# Reading mutations in a minibinder against a phage connector protein

The target is a phage gp6-like head-tail connector protein.

Target sequence: MSLKRQKRQIPKNRKPGVKVEISAEQMAQIKAHLRVDSDAEDTLIGAYASAAVDYVEHFCDGALVEVLTPPAEEKEPPREVLFTSGIWAAMLLLIGHWYANREAASQNLAETPLGVEALLLQHRRWH

Starting binder sequence: SLDDLDPQERELLDTIQNYIALIRYKLTDPDEIEGTIILVRSLLPWLREHARERKERERRERQ

In silico complex, binder last:
């Protein structure tokens, strides 16, 4: 039986601006979202996952991080966006959209899913 | 360089080229054009780095 107090520790060596790396579990979730059963497209899907991070960082004007940099006394906080389940949902919508439209040179494109902006706006930093 | 791509990397390159064609010839909504440009700008450096890392790994395995 553990009496251990819950550790609340902010990782000290994480840097602002370092991109979130997509885990194997997250890759499996992406593939389930796309209804893909094989490894034949892993390079393409991996590239989309990275592009979704870039898209979020561009839209929100901030670095997507799993752990926020702790506030420093009297210093302006870095422009960071915490990687939440809402951002993950927006990324899945983006990836699904791009995957469906990857051969779009000869086809009609669907618009970016309406939910992407709704999910990301709460994280956007306003001037 | 983007020489010596494996089949999945070639598929990604072909896909990037399709998005570029889409920007040039099909898209009319400015927001969709901007989003697709952001996508292309992310995919091309990613492909280049992925191919570099793969070739380096393969070179070491051959030795």

All structures and outcomes here are computed predictions about the interface, not measurements.

## L43->M/P45->R/W46->Y

What happens when the binder's second helix takes L43->M/P45->R/W46->Y? The candidate is far more likely to bind, by the model, and becomes the running best. R45 forms a salt bridge with target D54, where proline had no steady partner. M43 lies against target Y48 where leucine met A47, while Y46 covers the same target patch as tryptophan: T43, G46, A47 and S50. Binder Y19 loses some contacts. The new charge pair plausibly helps, though the mutations share the credit.

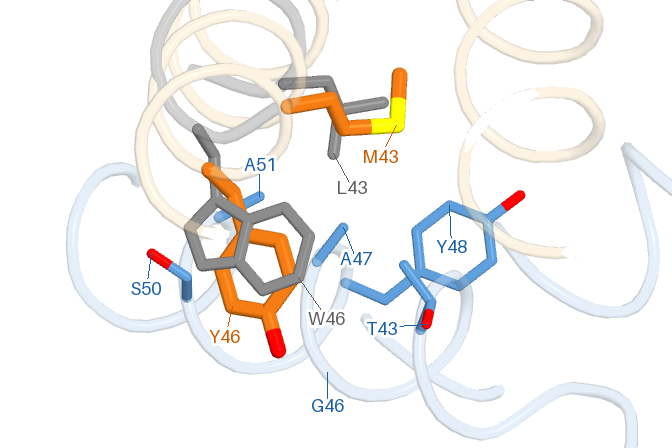
W46->Y and L43->M beside target T43, A47, Y48 and S50, with old side chains gray, new ones orange and target residues blue. Dashes in these pictures mark polar contacts in a single prediction; some don't hold up in repeat predictions, and the text doesn't count them.

## K26->M/L27->S/R45->L

How does that design respond to K26->M/L27->S/R45->L? The combination is predicted to be harmful and is dropped. Leucine at 45 gives up the salt bridge to target D54, and serine in the binder's loop loses leucine's contact with target A110. M26, in the first helix, only grazes target L109, which seems too little to compensate.

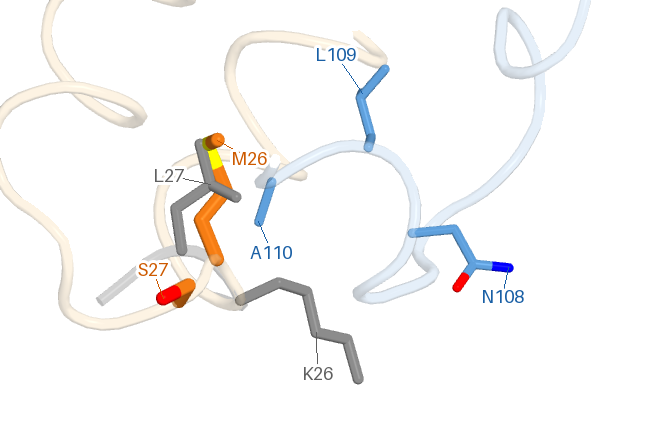
K26->M and L27->S near target N108, L109 and A110.

## E11->M/K26->G

Does E11->M/K26->G, in the first helix, make a difference? It is predicted to be harmless but no help, so the running best stays. Binder E11 sits near the like charge of target E41 but also pairs with target R102. Methionine exchanges both for contact with target E41 and L44, perhaps an even trade. Neither lysine nor glycine at 26 holds a contact.

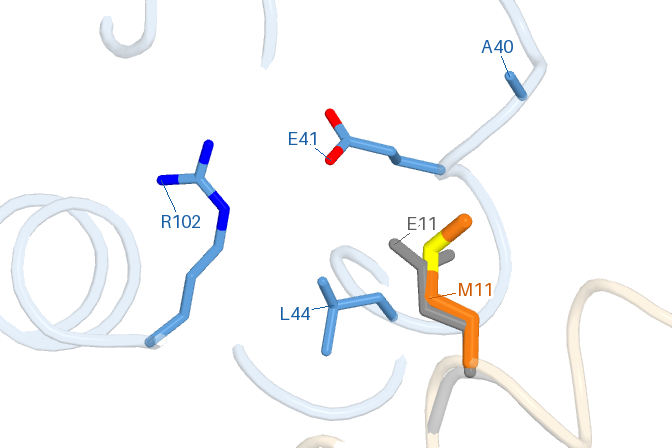
E11->M among target A40, E41, L44 and R102.

## K26->A/S42->T

What about K26->A/S42->T, one mutation in each helix? This pair is predicted to be helpful and is carried forward. T42 keeps serine's hydrogen bond to target D54 and, with an extra methyl group, also reaches target S50. A26 meets target L109, and binder Y19 regains its contacts with target Y48 and R102. A closer fit at either mutated site could explain the gain.

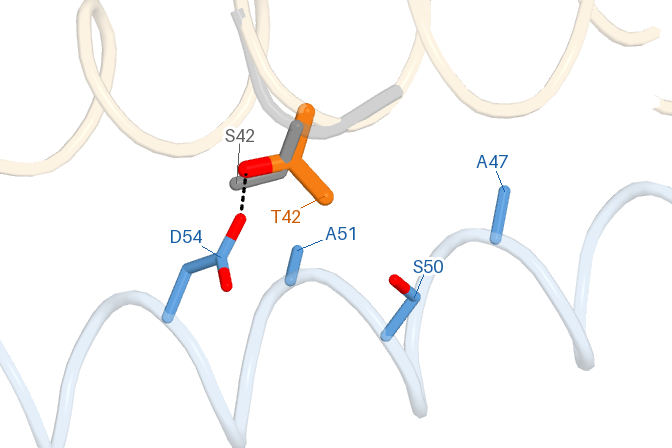
S42->T beside target A47, S50, A51 and D54.

## N18->W/Y46->L

How does N18->W/Y46->L fare, adding an aromatic side chain to the first helix and removing one from the second? By the model, binding becomes much less likely, and the pair is discarded. W18 rests against target N101, R102 and A105 but lacks asparagine's hydrogen bond to the R102 backbone. L46 retains only target A47 from the patch that tyrosine covered. A broad ring probably suits that surface of small residues better.

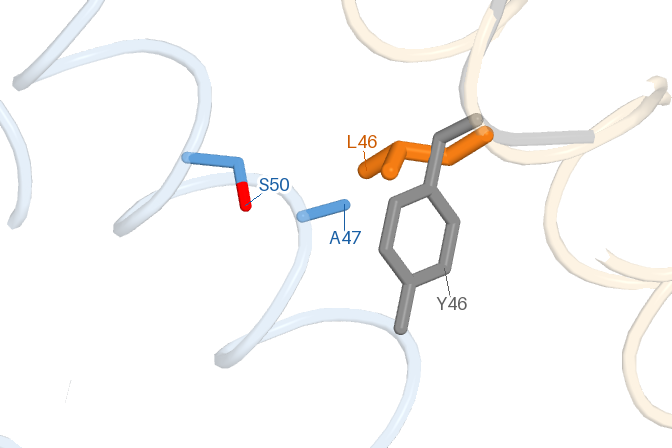
Y46->L near target A47 and S50, with the old binder laid onto the new pose.

## Y19->F/L39->F

What follows from putting phenylalanine in each helix with Y19->F/L39->F? The prediction is that it is very harmful, so the running best stands. There, binder Y19 hydrogen-bonds to target Y48 and the W98 backbone, and binder L39 nestles against the same residues. The candidate cannot be placed reliably on the target, so a missing hydroxyl and crowding at 39 are only possible explanations.

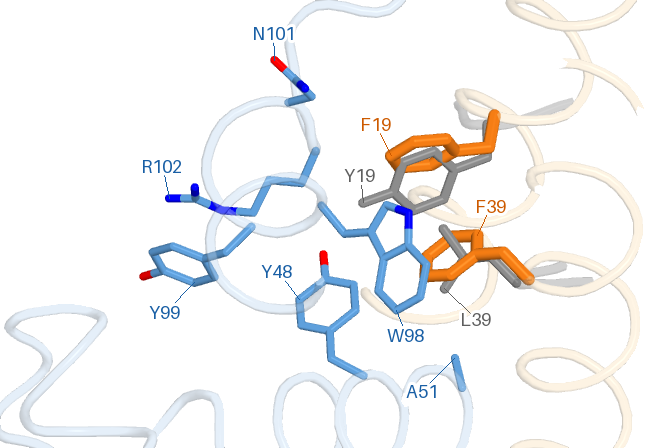
Y19->F and L39->F with target Y48, W98 and R102.

## T42->S/L44->I

Does T42->S/L44->I, a conservative pair in the second helix, matter? The model makes this candidate less likely to bind, and it is set aside. Serine still bonds to target D54 but loses touch with target S50, while binder N18 and Y19 lose hydrogen bonds to target R102 and Y48. Position 44 has no steady contact either way. This suggests that threonine's methyl is useful, although isoleucine could also disturb the helix.

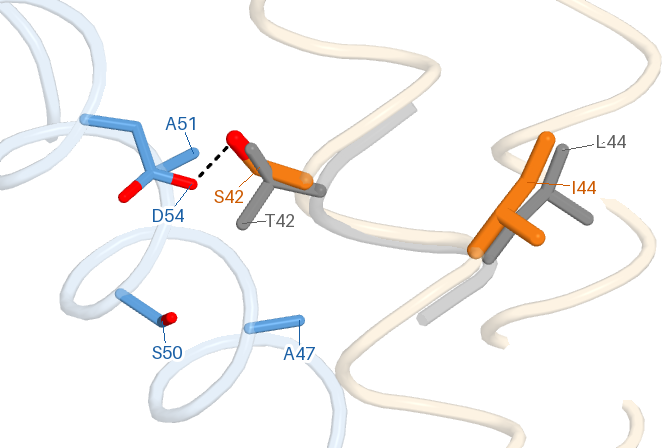
T42->S and L44->I with target A47, S50, A51 and D54.

## L12->I/E32->R

What comes of L12->I/E32->R, which reshapes a side chain in the first helix and reverses a charge in the second? The candidate is far less likely to bind, by the model, and is not kept. In the running best, L12 sits against target L44 and A47, and E32 hydrogen-bonds to the side chain and backbone of target T112. Arginine cannot accept hydrogen bonds as glutamate does, but without a trustworthy predicted arrangement the cause stays open.

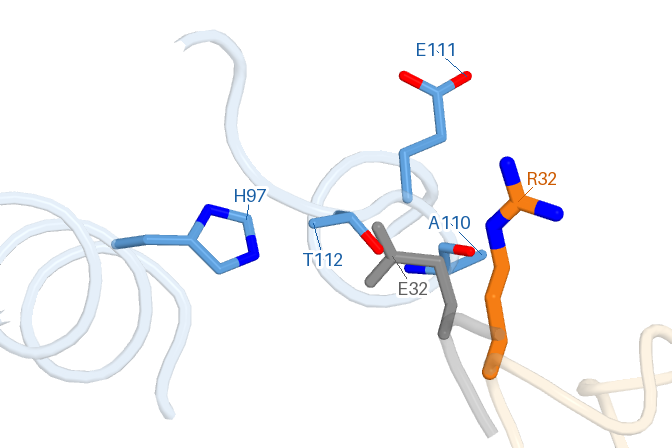
E32->R near target H97, A110, E111 and T112.

## Q8->E/Y19->H

How does the first helix take the polar exchanges Q8->E/Y19->H? They are predicted to be harmful, leaving the running best unchanged. E8 keeps a hydrogen bond to target T43 but loses glutamine's bonds to the target backbone at D39, A40, D42 and T43. H19 still bonds to target Y48, yet loses the W98 backbone bond and the R102 contact. Histidine's shorter reach, or a negative charge beside an acidic target loop, may be responsible.

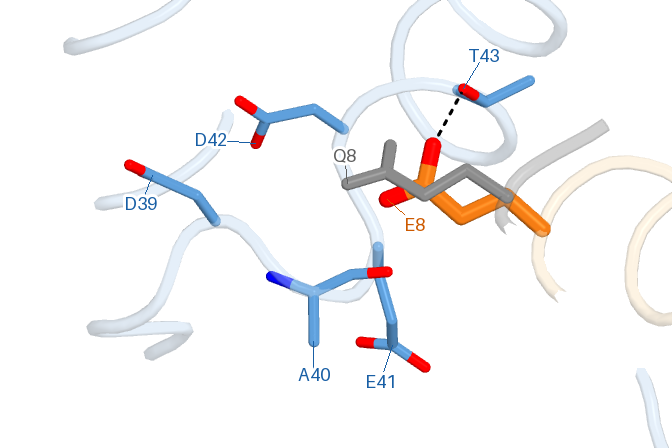
Q8->E beside the target stretch from D39 to T43.

## L12->Y/E32->L

What if the binder carries L12->Y/E32->L? This is predicted to be very harmful and is rejected. No dependable arrangement emerges, so the new contacts are unknown. Leucine cannot reproduce glutamate's hydrogen bonds to target T112, and tyrosine may be too bulky for the spot beside target L44 and A47. Either mutation could account for the result.

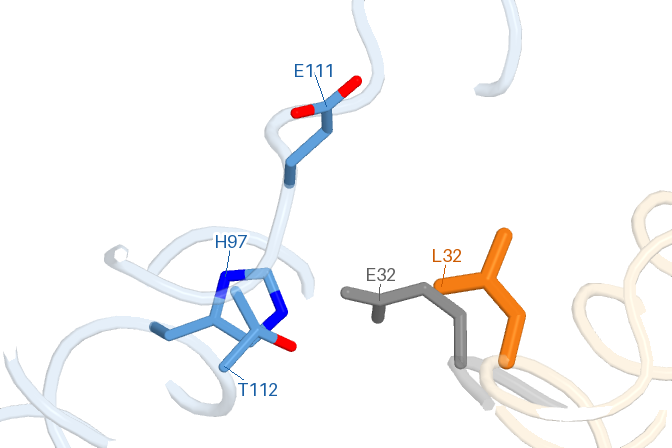
E32->L near target H97, E111 and T112, with the candidate laid onto the earlier design's pose.

## E11->M/I37->T

Where does E11->M/I37->T lead? To a candidate that is more likely to bind, by the model, and becomes the running best. M11 replaces a like-charge encounter with target E41 by a close, uncharged contact, and binder L22 gains target A105. Position 37, in the second helix, has no steady partner before or after.

Unlike in the earlier E11->M candidate, glutamate here has no salt bridge to surrender, which may explain the different result. The accompanying mutation differs too, so methionine cannot take sole credit.

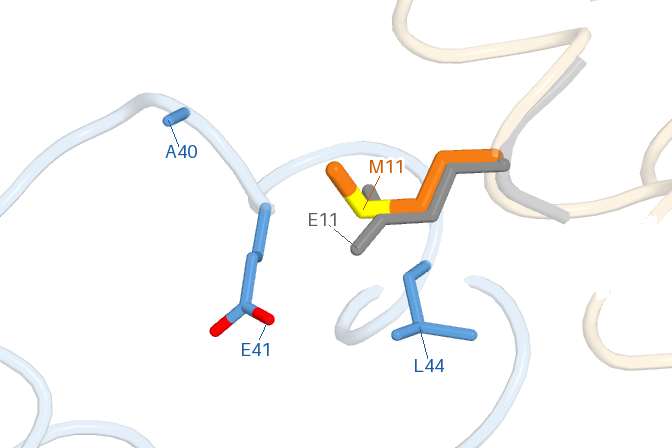
E11->M beside target A40, E41 and L44.

## Y19->F/Y46->F

What does removing the tyrosine hydroxyls with Y19->F/Y46->F do? It makes binding less likely, by the model, so both tyrosines stay. F46 covers target G46, A47 and S50 just as tyrosine does. F19 lies among target Y48, W98, N101 and R102 but cannot make tyrosine's hydrogen bonds. The binder shifts, and its N18 loses the bond to the target R102 backbone. The contacts point toward position 19, though they do not prove it.

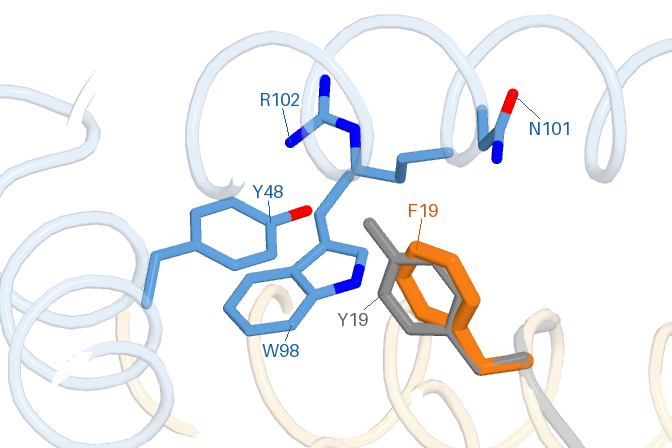
Y19->F among target Y48, W98, N101 and R102, with the old binder laid onto the new pose.

## N18->I/Y19->F

And if neighbors in the first helix both turn nonpolar, with N18->I/Y19->F? The model finds the pair very harmful, and it is dropped. I18 only brushes the target loop around R102 and A105, and F19 leans on target N101 and R102. The hydrogen bonds to target Y48 and to the backbone of W98 and R102 all vanish. Nonpolar contact appears a poor substitute for them.

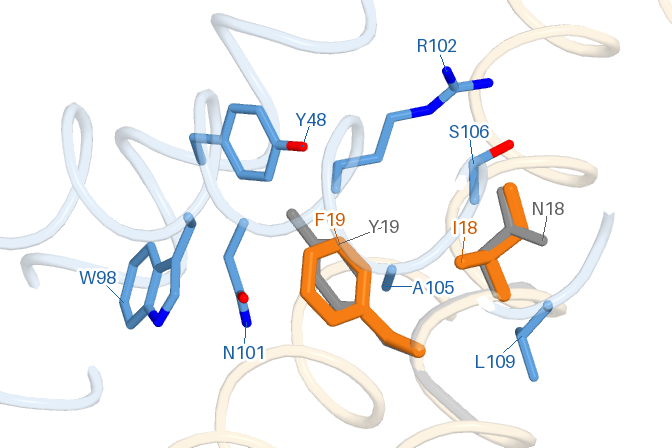
Y19->F and N18->I near target Y48, W98, R102 and A105, with the old binder laid onto the new pose.

## Q8->A/A26->M/L27->I

What is the effect of Q8->A/A26->M/L27->I, in the first helix and the loop? Together they are predicted to be harmless, with no clear gain, and the running best remains. Alanine loses all of glutamine's hydrogen bonds and scarcely reaches target T43. I27 loses leucine's contact with target L109, while M26 finds target A105 and N108. Either the new contacts compensate, or binder Q8 matters less than its bonds suggest.

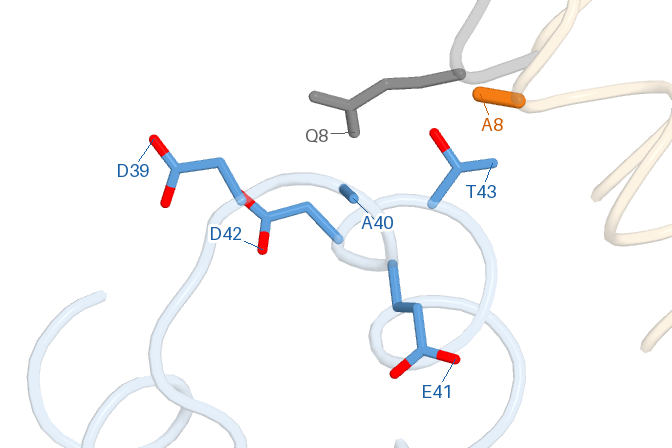
Q8->A beside target D39, A40, D42 and T43.

## E32->Y/I38->T

How does E32->Y/I38->T play out in the second helix? By the model, the candidate is much less likely to bind, and it goes no further. Y32 touches target Q107, A110 and E111 but gives up glutamate's hydrogen bonds to target H97 and T112. The smaller, polar T38 loses isoleucine's hold on target D54, Y55 and H58, and binder E34 also parts from H58. Both sites plausibly contribute.

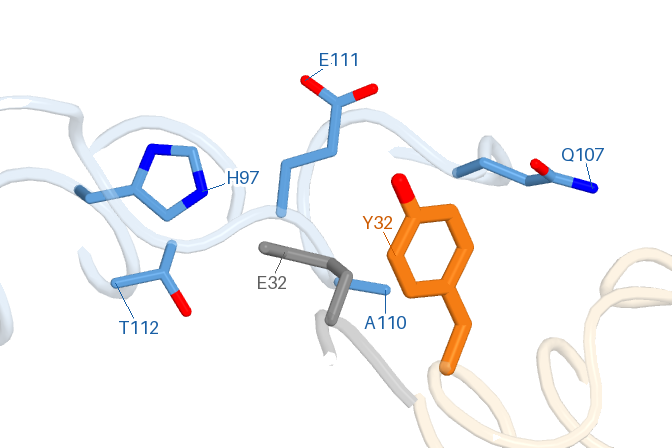
E32->Y among target H97, Q107, A110, E111 and T112.

## L12->F/E34->V

What does the model make of L12->F/E34->V, one mutation in each helix? It predicts them to be very harmful, and neither is kept. F12 contacts target T43 and L44 instead of L44 and A47, and nearby binder Q8 loses bonds to the target backbone. V34 still touches target H58 but cannot hydrogen-bond to it. A poorly fitting ring, the lost H58 bond or both may be to blame.

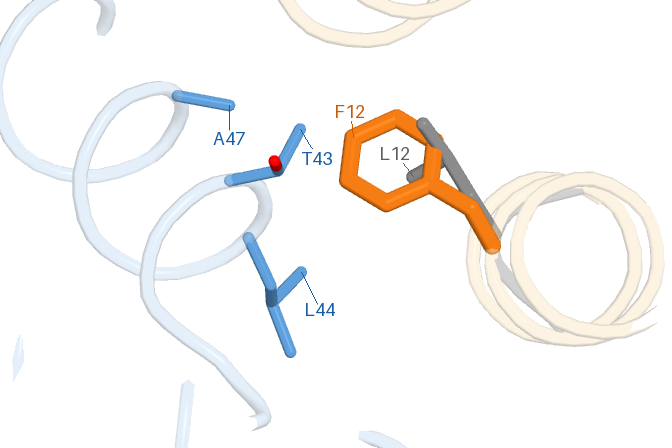
L12->F near target T43, L44 and A47, with the old binder laid onto the new pose.

## The resulting design and what the target favors

The best design overall is the E11->M/I37->T candidate, which also carries K26->A/S42->T and L43->M/P45->R/W46->Y. By the model it is far more likely to bind than the start, and its interface is predicted with confidence.

Final binder sequence: SLDDLDPQERMLLDTIQNYIALIRYALTDPDEIEGTTILVRTMLRYLREHARERKERERRERQ

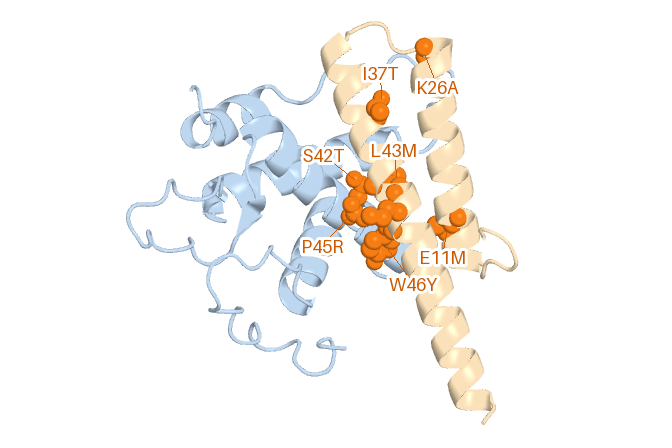
The whole final complex, with the target pale blue, the binder pale orange and side chains that differ from the start as orange spheres.

On the binder's first helix, the predictions favor N18 and Y19, whose polar groups bond to the target backbone at R102 and W98 and to target Y48. Every candidate replacing Y19 fares worse, though each carries another mutation. They also favor leucine at 12, against target L44 and A47, and, more tentatively, uncharged methionine at 11 beside target E41. Binder Q8 is well connected but can give way to alanine in at least one combination.

On the second helix, the predictions favor glutamates at 32 and 34 for hydrogen bonds to target H97, T112 and H58, with threonine at 42 and arginine at 45 engaging target D54. Hydrophobic I38, L39 and M43 cover target Y55, W98 and Y48, and an aromatic ring at 46 spans target G46, A47 and S50.

The predictions argue against trading the hydrogen bonds at binder positions 18, 19, 32 and 34 for nonpolar contact, enlarging 12, shrinking 38, removing the charge at 45 or losing the ring at 46. Because the mutations come in groups, each of these preferences remains an inference.